Side-chain swaps in a minibinder for a DsrE family protein

The starting design is an 81-residue helical minibinder that lays its fifth helix against a bacterial DsrE family protein, with its second helix at the edge of the interface.

Target: MAEELKLLIHVAQKERWDIATKNALNFLKTAKEGETLKVVLIANGDSVTRCTKCDRALFDNLKQLVLDGGKVFLCENSLRNFEIPKSRLPEVFDTVPAAIRALVDYQRDGWIYVRP

Starting design: DVYEYMEGMSPEELREWFQQSLRDLLENGGGENAEEVYAFIAEAERAESPEEFRALLDEILEQMRKNGDLDYFKWLLAQNA

This is the structural model for those sequences.
């Protein structure tokens, strides 16, 4: 039987994007035979401000993460608080209405929570 | 679409938009493309008409595609619009 491993990474601080993204990329490389690995990043608070002036290294890693099947969500409430319009976000980012609710919903659905 | 940001910009706004986005690329891109980027900054200084800015953007985007910078530069353009 296939085994599914679901990793939920919470990015709550703008300084943690690099290690969070690397953890996600590294996790996806650890698949054993018969395993399906999924990873989701959910960002809230001031972490969303990193996405308006993302340096090249982080941008490339986020693109690779999405190409590898990862998903990256920004909290709409946090974006609103920092006056960041969704229309200005790179395509690698998607959004959720409220990160804290999404974090609860994912964990209830069997995702393992990690905050780097 | 980055071309949509051009609508409503004056020549001065277009020049600053291009030049700031190119300067941001230099700061975050590095490497051997710097002379090409400086040349585009100079071309933006000389451009005057909407047609000239459109043609310049076409040239910049094609060069960014060749350099592997296209997606990143489009993001910079959106950020600075």
């Amino acid at each position: 039987m296939a085994e599914e491993l679901k990793l939920l990474i919470h990015v709550a601080q703008k300084e943690r994007w690099d290690i969070a993204t690397k953890n996600a990329l590294n996790f996806l490389k650890t698949a054993k035979e018969g395993e399906t690995l999924k990873v989701v990043l959910i960002a809230n608070g001031d972490s969303v401000t990193r996405c308006t002036k993302c340096d090249r290294a982080l941008f490339d890693n986020l693109k690779q993460l999405v190409l590898d099947g990862g998903k990256v969500f920004l909290c709409e409430n946090s974006l609103r608080n920092f006056e960041i319009p969704k229309s200005r976000l790179p395509e690698v980012f998607d959004t959720v209405p409220a990160a804290i609710r999404a974090l609860v919903d994912y964990q209830r659905d069997g995702w393992i929570y990690v905050r780097p | 679409d980055v071309y949509e940001y051009m609508e409503g910009m004056s020549p001065e706004e277009l020049r600053e938009w291009f030049q700031q986005s190119l300067r941001d690329l230099l700061e975050n891109g590095g490497g051997e493309n710097a002379e090409e980027v400086y040349a585009f900054i100079a071309e933006a200084e000389r451009a005057e008409s909407p047609e000239e800015f459109r043609a310049l953007l076409d040239e910049i985007l094609e060069q960014m595609r060749k350099n592997g910078d296209l997606d990143y530069f489009k993001w910079l353009l959106a950020q600075n619009a």

The binder's Tyr72 and Trp75 rest on the target's Phe59 and its Lys53 to Asp55 loop. Around them, the binder's Asp24, Asp69 and Asp71 form salt bridges with the target's Lys53, Arg56 and Lys63, respectively.

All structures and effects here come from computer predictions, not measurements. Each mutant is made from the running best and compared with it. Swapped residues always belong to the binder, and the partners they touch to the target.

What does Tyr72Glu/Ala78Gly do? Tyr72 hydrogen-bonds to the Cys54 backbone and lies against Asp55, Arg56 and Phe59. Ala78, further along helix 5, grazes Arg88.

Prediction: The modelled interaction gets weaker, with no reliable pose. Glutamate probably cannot replace the ring's packing, and glycine may loosen the helix.

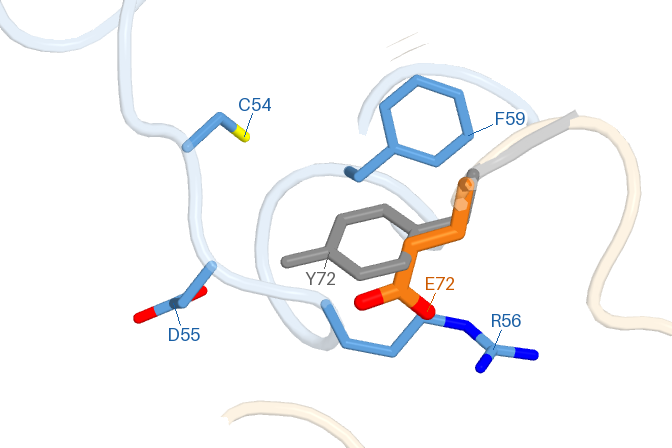
Tyr72Glu overlaid on the earlier pose, with the old side chain gray, the new one orange, and target residues Cys54, Asp55, Arg56 and Phe59 blue. Each close-up shows one of several predicted models, with close polar atoms joined by dashes; only those that persist from model to model count as bonds in the text.

How about Trp75Phe/Ala78Asp? Trp75 covers Thr52, Lys53, Cys54, Phe59 and Pro90, while Ala78 just reaches Arg88.

Prediction: Expected binding is about unchanged. Phe75 keeps Cys54, Phe59 and Pro90, suggesting that a smaller ring supplies the essential packing. Asp78 hardly engages Arg88, and the binder's Asp24 loses its salt bridge.

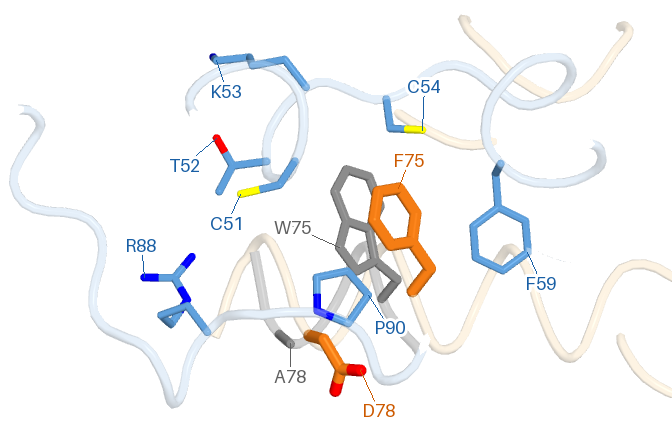
Trp75Phe/Ala78Asp beside target Cys54, Phe59, Arg88 and Pro90.

What happens with Tyr72Leu/Ala78Lys? This replaces the ring on Arg56 and Phe59 and the methyl group near Arg88.

Prediction: The mutant is predicted to bind worse and cannot be placed with confidence. Hydrophobicity alone may be insufficient at 72, though lysine could also repel Arg88.

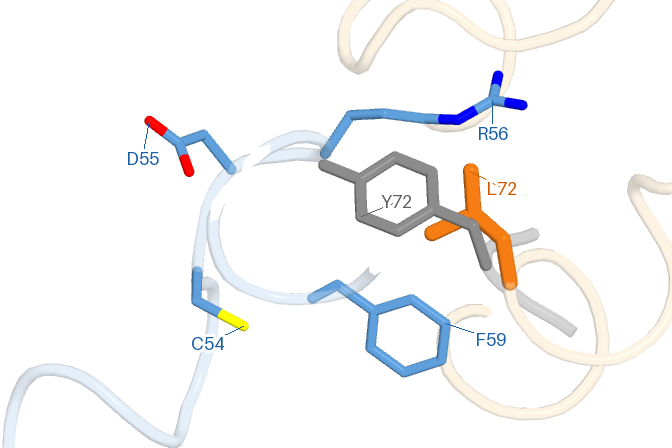
Tyr72Leu with target Cys54, Asp55, Arg56 and Phe59.

What about Asp69Tyr/Trp75Val/Gln79Ile/Ala81Asn? Asp69 pairs with Arg56, and Trp75 lies on Phe59 and Pro90. Gln79 bonds to the Thr52 backbone, and the terminal Ala81 uses its own backbone to bond to Arg88.

Prediction: The calculation disfavors it and finds no dependable pose. Losing a salt bridge, a ring and a polar side chain together may be too much.

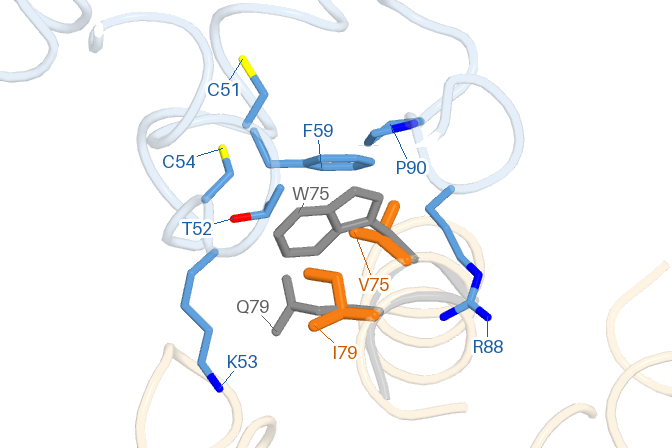
Trp75Val/Gln79Ile overlaid on the earlier pose near target Thr52, Phe59 and Pro90.

How does Ala78Val/Gln79Met fare? Late in helix 5, Ala78 skims Arg88 and Gln79 holds Thr52.

Prediction: The predicted effect is roughly neutral. Val78 leans on Arg88, while Met79 contacts Cys51 and Thr52 and bonds to Arg88 through its backbone. These gains may offset the lost Thr52 hydrogen bond and Lys53 salt bridge.

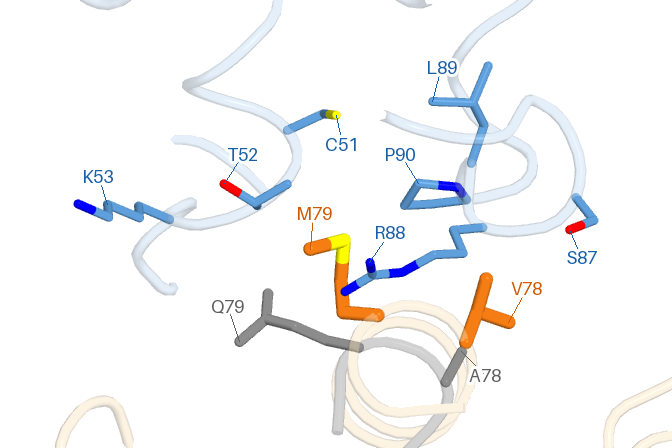
Ala78Val/Gln79Met near target Cys51, Thr52 and Arg88.

What comes of Trp75Tyr/Ala78Gln? Trp75 packs against the target without hydrogen bonding, and Ala78 offers Arg88 little.

Prediction: The modelled interaction gets much stronger, and this becomes the running best. Tyr75 retains Cys54, Phe59 and Pro90 while hydrogen-bonding to the backbone of Cys51, Lys53 and Cys54. Gln78 bonds to the backbone of Ser87, Arg88 and Leu89. Satisfying these exposed backbone groups probably explains the gain, though neither swap is tested alone. The salt bridge to Lys53 disappears.

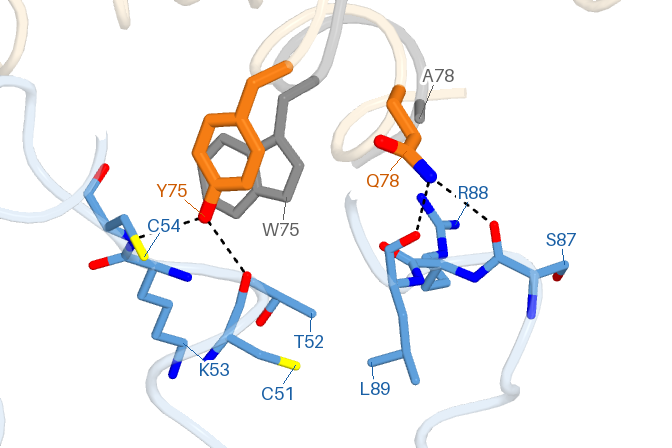
Trp75Tyr/Ala78Gln with target Cys51 to Cys54 and Ser87 to Leu89.

What does Ser10Thr/Leu25Phe/Asn28Leu/Gly31Val change? Only Asn28, in helix 2, has a steady contact, a backbone-to-backbone hydrogen bond with Arg56.

Prediction: This mutant is expected to be a stronger binder, and all four swaps carry forward. Leu28 keeps that bond and adds packing against Asp55, a plausible contributor, although the other swaps could act through the fold. The binder's Asp24 regains Lys53, and its Gln78 lets go of Ser87.

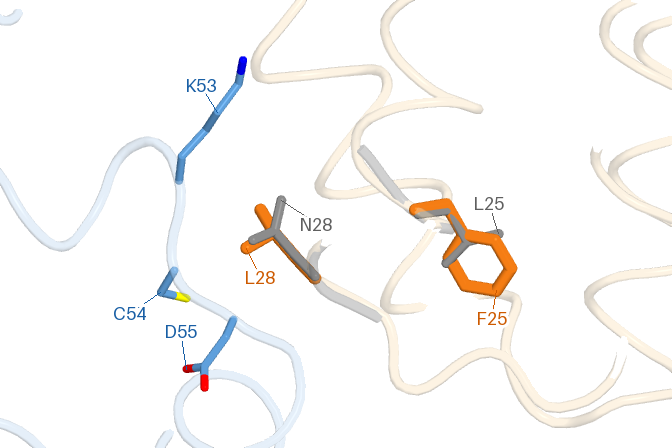
Leu25Phe/Asn28Leu with target Lys53, Cys54 and Asp55.

And Leu28Phe/Gly29Ser/Asp71Leu/Tyr72Leu? In helix 2, Leu28 meets Asp55 and Gly29 brushes Arg56. Asp71 pairs with Lys63 and, like Tyr72, touches Phe59.

Prediction: The predicted effect is strongly negative, and the pose is uncertain. Removing both the charge at 71 and the ring at 72 is a likely cause.

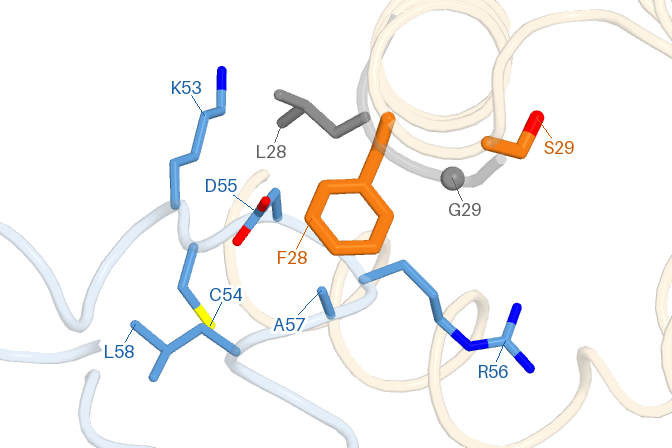
Leu28Phe/Gly29Ser overlaid on the earlier pose near target Asp55 and Arg56.

Where does Asp24Pro/Asp71Val lead? These aspartates pair with Lys53 and Lys63, respectively.

Prediction: It is predicted to bind far worse, with no trustworthy placement. Beyond the lost charges, proline tends to break helices and valine suits them poorly, so the fold may suffer.

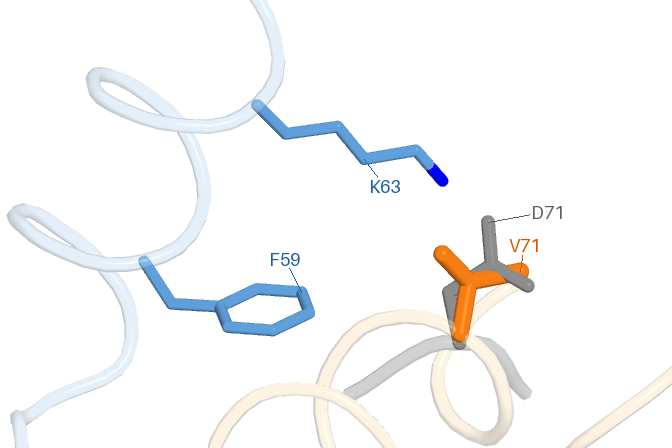
Asp71Val overlaid on the earlier pose beside target Phe59 and Lys63.

What follows from Gly29Ala/Tyr75His? Gly29 lies close to Arg56, and Tyr75 now bonds to the backbone from Cys51 through Cys54.

Prediction: The modelled interaction weakens. His75 keeps Phe59 and Pro90 but loses those bonds, probably because it lacks tyrosine's reach. Ala29 still only grazes Arg88's fellow arginine, Arg56, while the binder's Gln79 gains a bond to Thr52 and contact with Pro90.

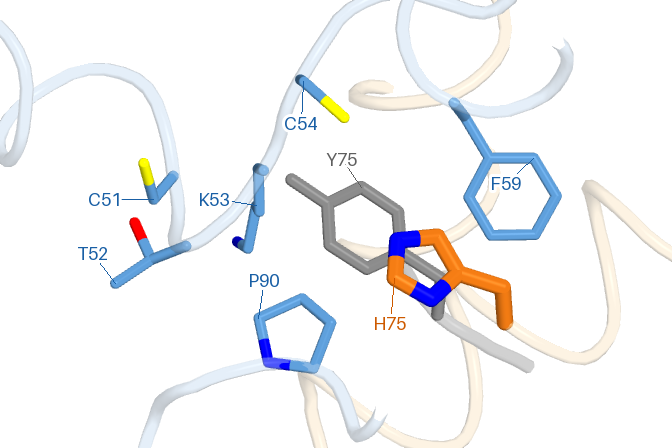
Tyr75His among target Cys51 to Cys54, Phe59 and Pro90.

How about Asp24Glu/Gly29Lys/Asp71Met/Tyr72His? The old residues face Lys53, Arg56, Lys63 and the Cys54 loop, in that order.

Prediction: The calculation strongly disfavors it and settles on no clear pose. Methionine cannot form a salt bridge, histidine may fall short of Cys54, and lysine may repel Arg56.

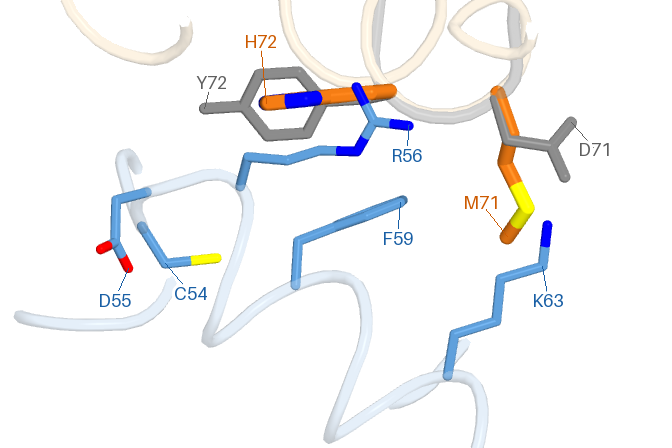
Asp71Met/Tyr72His overlaid on the earlier pose near target Cys54, Phe59 and Lys63.

What does Asp69Glu/Asp71Ala/Tyr72Leu/Ala81Val do? The first three residues together hold Arg56, Phe59 and Lys63. Ala81 currently has no steady partner.

Prediction: A much weaker binder is expected, with no convincing pose. Again, losing Asp71 and Tyr72 together is the likeliest explanation.

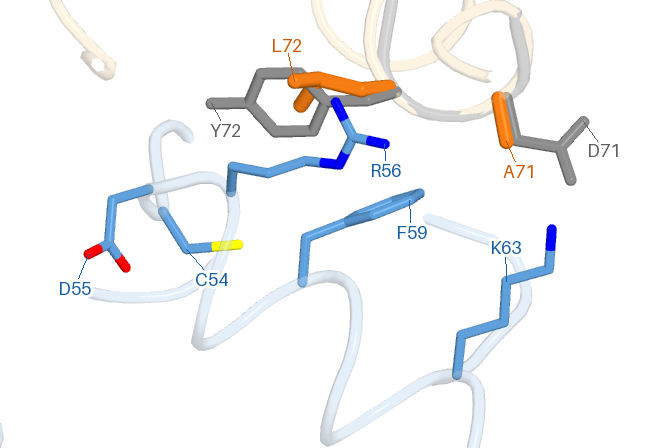
Asp71Ala/Tyr72Leu overlaid on the earlier pose near target Arg56, Phe59 and Lys63.

What about Gly68Tyr/Tyr72Lys? Gly68, in the loop before helix 5, bonds through its backbone to Arg56, which Tyr72 also touches.

Prediction: Modelled binding is far weaker, and the arrangement is unresolved. Lysine puts positive charge beside Arg56, and the loop may need glycine's flexibility.

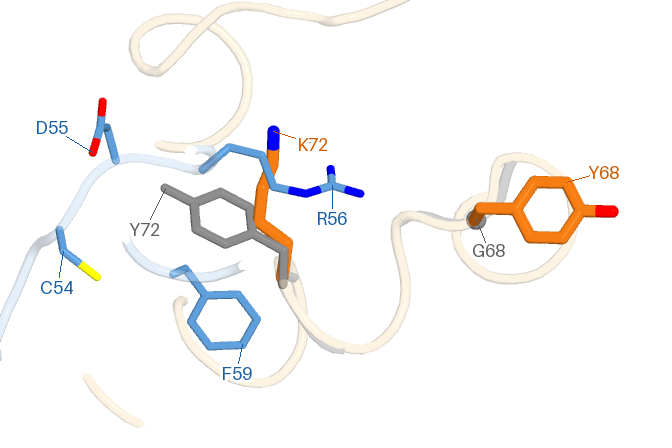
Gly68Tyr/Tyr72Lys overlaid on the earlier pose beside target Arg56 and Phe59.

How does Tyr5Leu/Glu13Gln/Tyr75Trp/Gln78Ala fare? Tyr5 and Glu13 have no steady target contacts. Tyr75 bonds to the backbone around Cys54, and Gln78 to that of Leu89.

Prediction: The predicted effect is negative. Trp75 still packs, but neither it nor Ala78 makes those bonds, supporting the idea that they matter.

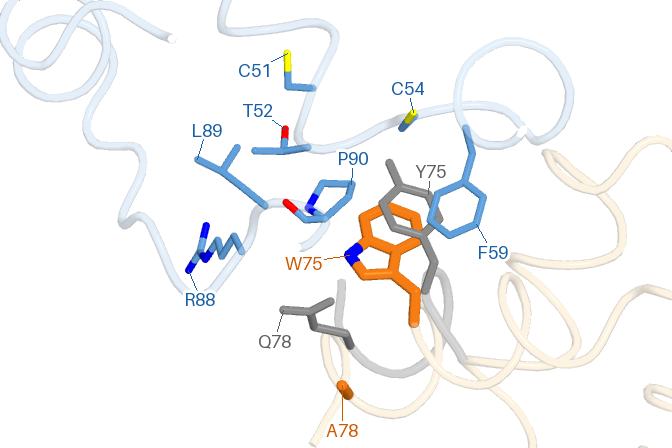
Tyr75Trp/Gln78Ala with target Cys54, Phe59, Leu89 and Pro90.

What happens with Asp69Glu/Ala81Leu? Asp69 pairs with Arg56, while Ala81 has no lasting contact.

Prediction: It is predicted to bind worse. Glu69 keeps the salt bridge and adds packing, and the Leu81 backbone bonds to Arg88, so the contacts do not explain the decline.

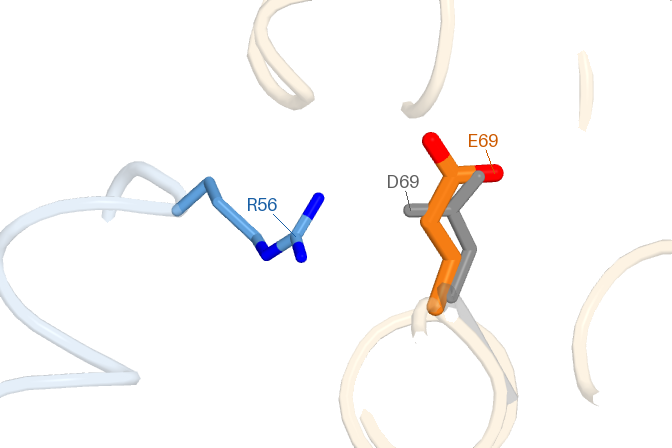
Asp69Glu beside target Arg56.

What comes of Trp17Met/Asp24Asn? Both sit in helix 2, where Trp17 has no steady target contact and Asp24 pairs with Lys53.

Prediction: The calculation favors this mutant, making it the running best. Neither new residue holds the target, though the binder's Gln78 regains its bond to Ser87. The Lys53 salt bridge looks dispensable, but the source of the gain is unclear.

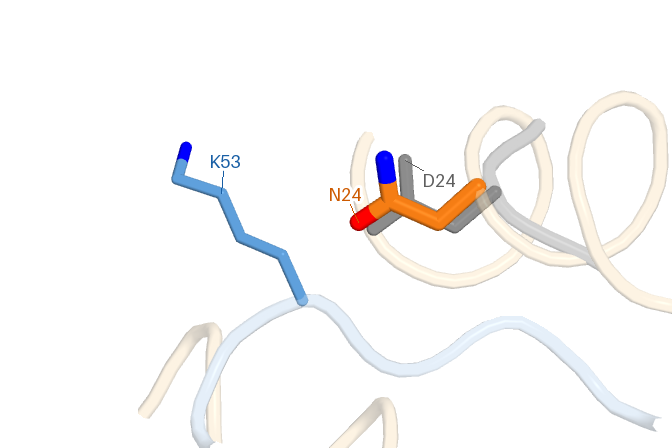
Asp24Asn with target Lys53.

And Gly29Gln/Leu70Ala? Gly29 skims Arg56, and Leu70, in helix 5, makes no consistent target contact.

Prediction: The modelled interaction gets much weaker. Gln29 adds nothing, and its neighbour Leu28 loses both Asp55 and Arg56. Bulk at 29 may displace helix 2, or trimming Leu70 may unsettle the fold.

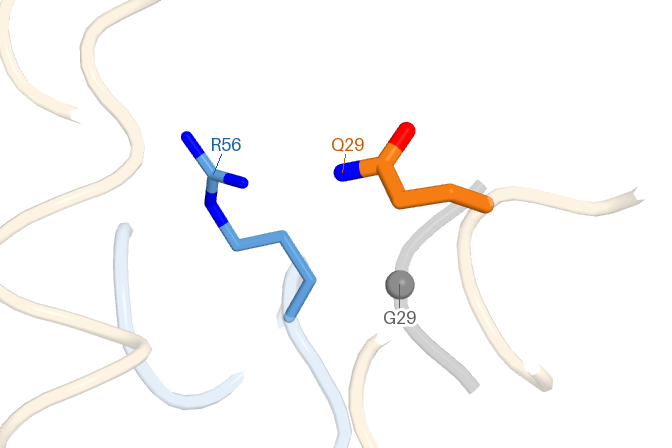
Gly29Gln near target Arg56, with the old binder overlaid on the new pose.

The best design overall carries Ser10Thr/Trp17Met/Asp24Asn/Leu25Phe/Asn28Leu/Gly31Val/Trp75Tyr/Ala78Gln. It has a confidently modelled interface and is predicted to bind far better than the start.

Final design: DVYEYMEGMTPEELREMFQQSLRNFLELGGVENAEEVYAFIAEAERAESPEEFRALLDEILEQMRKNGDLDYFKYLLQQNA

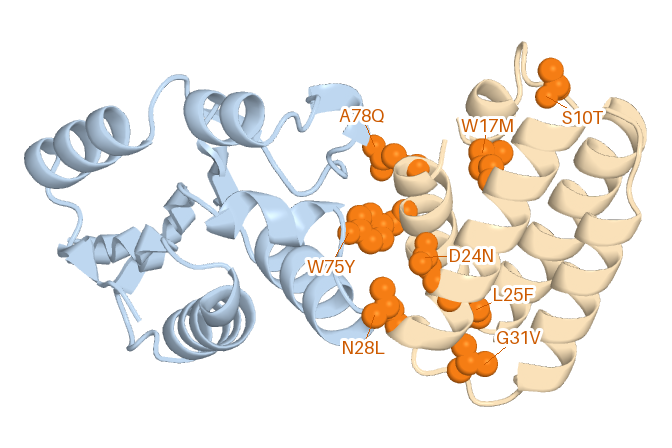
The final complex, with the target pale blue, the binder pale orange and changed side chains as orange spheres.

Against this target, the predictions favor side chains that both pack and hydrogen-bond to exposed backbone. Binder tyrosines at 72 and 75 cover Phe59 and bond to the Cys51 to Cys54 stretch, while Gln78 reaches Ser87 and Leu89. Asp69 and Asp71 supply short acidic partners for Arg56 and Lys63, and Leu28 adds packing against Asp55. A salt bridge to Lys53 appears optional.

The calculations disfavor every mutant that replaces the binder's Tyr72, Asp69, Asp71, Gly29 or Gly68, as well as those with valine or histidine at 75 or proline in helix 2. Because swaps always come in groups, these patterns are firmer than the verdict on any single swap.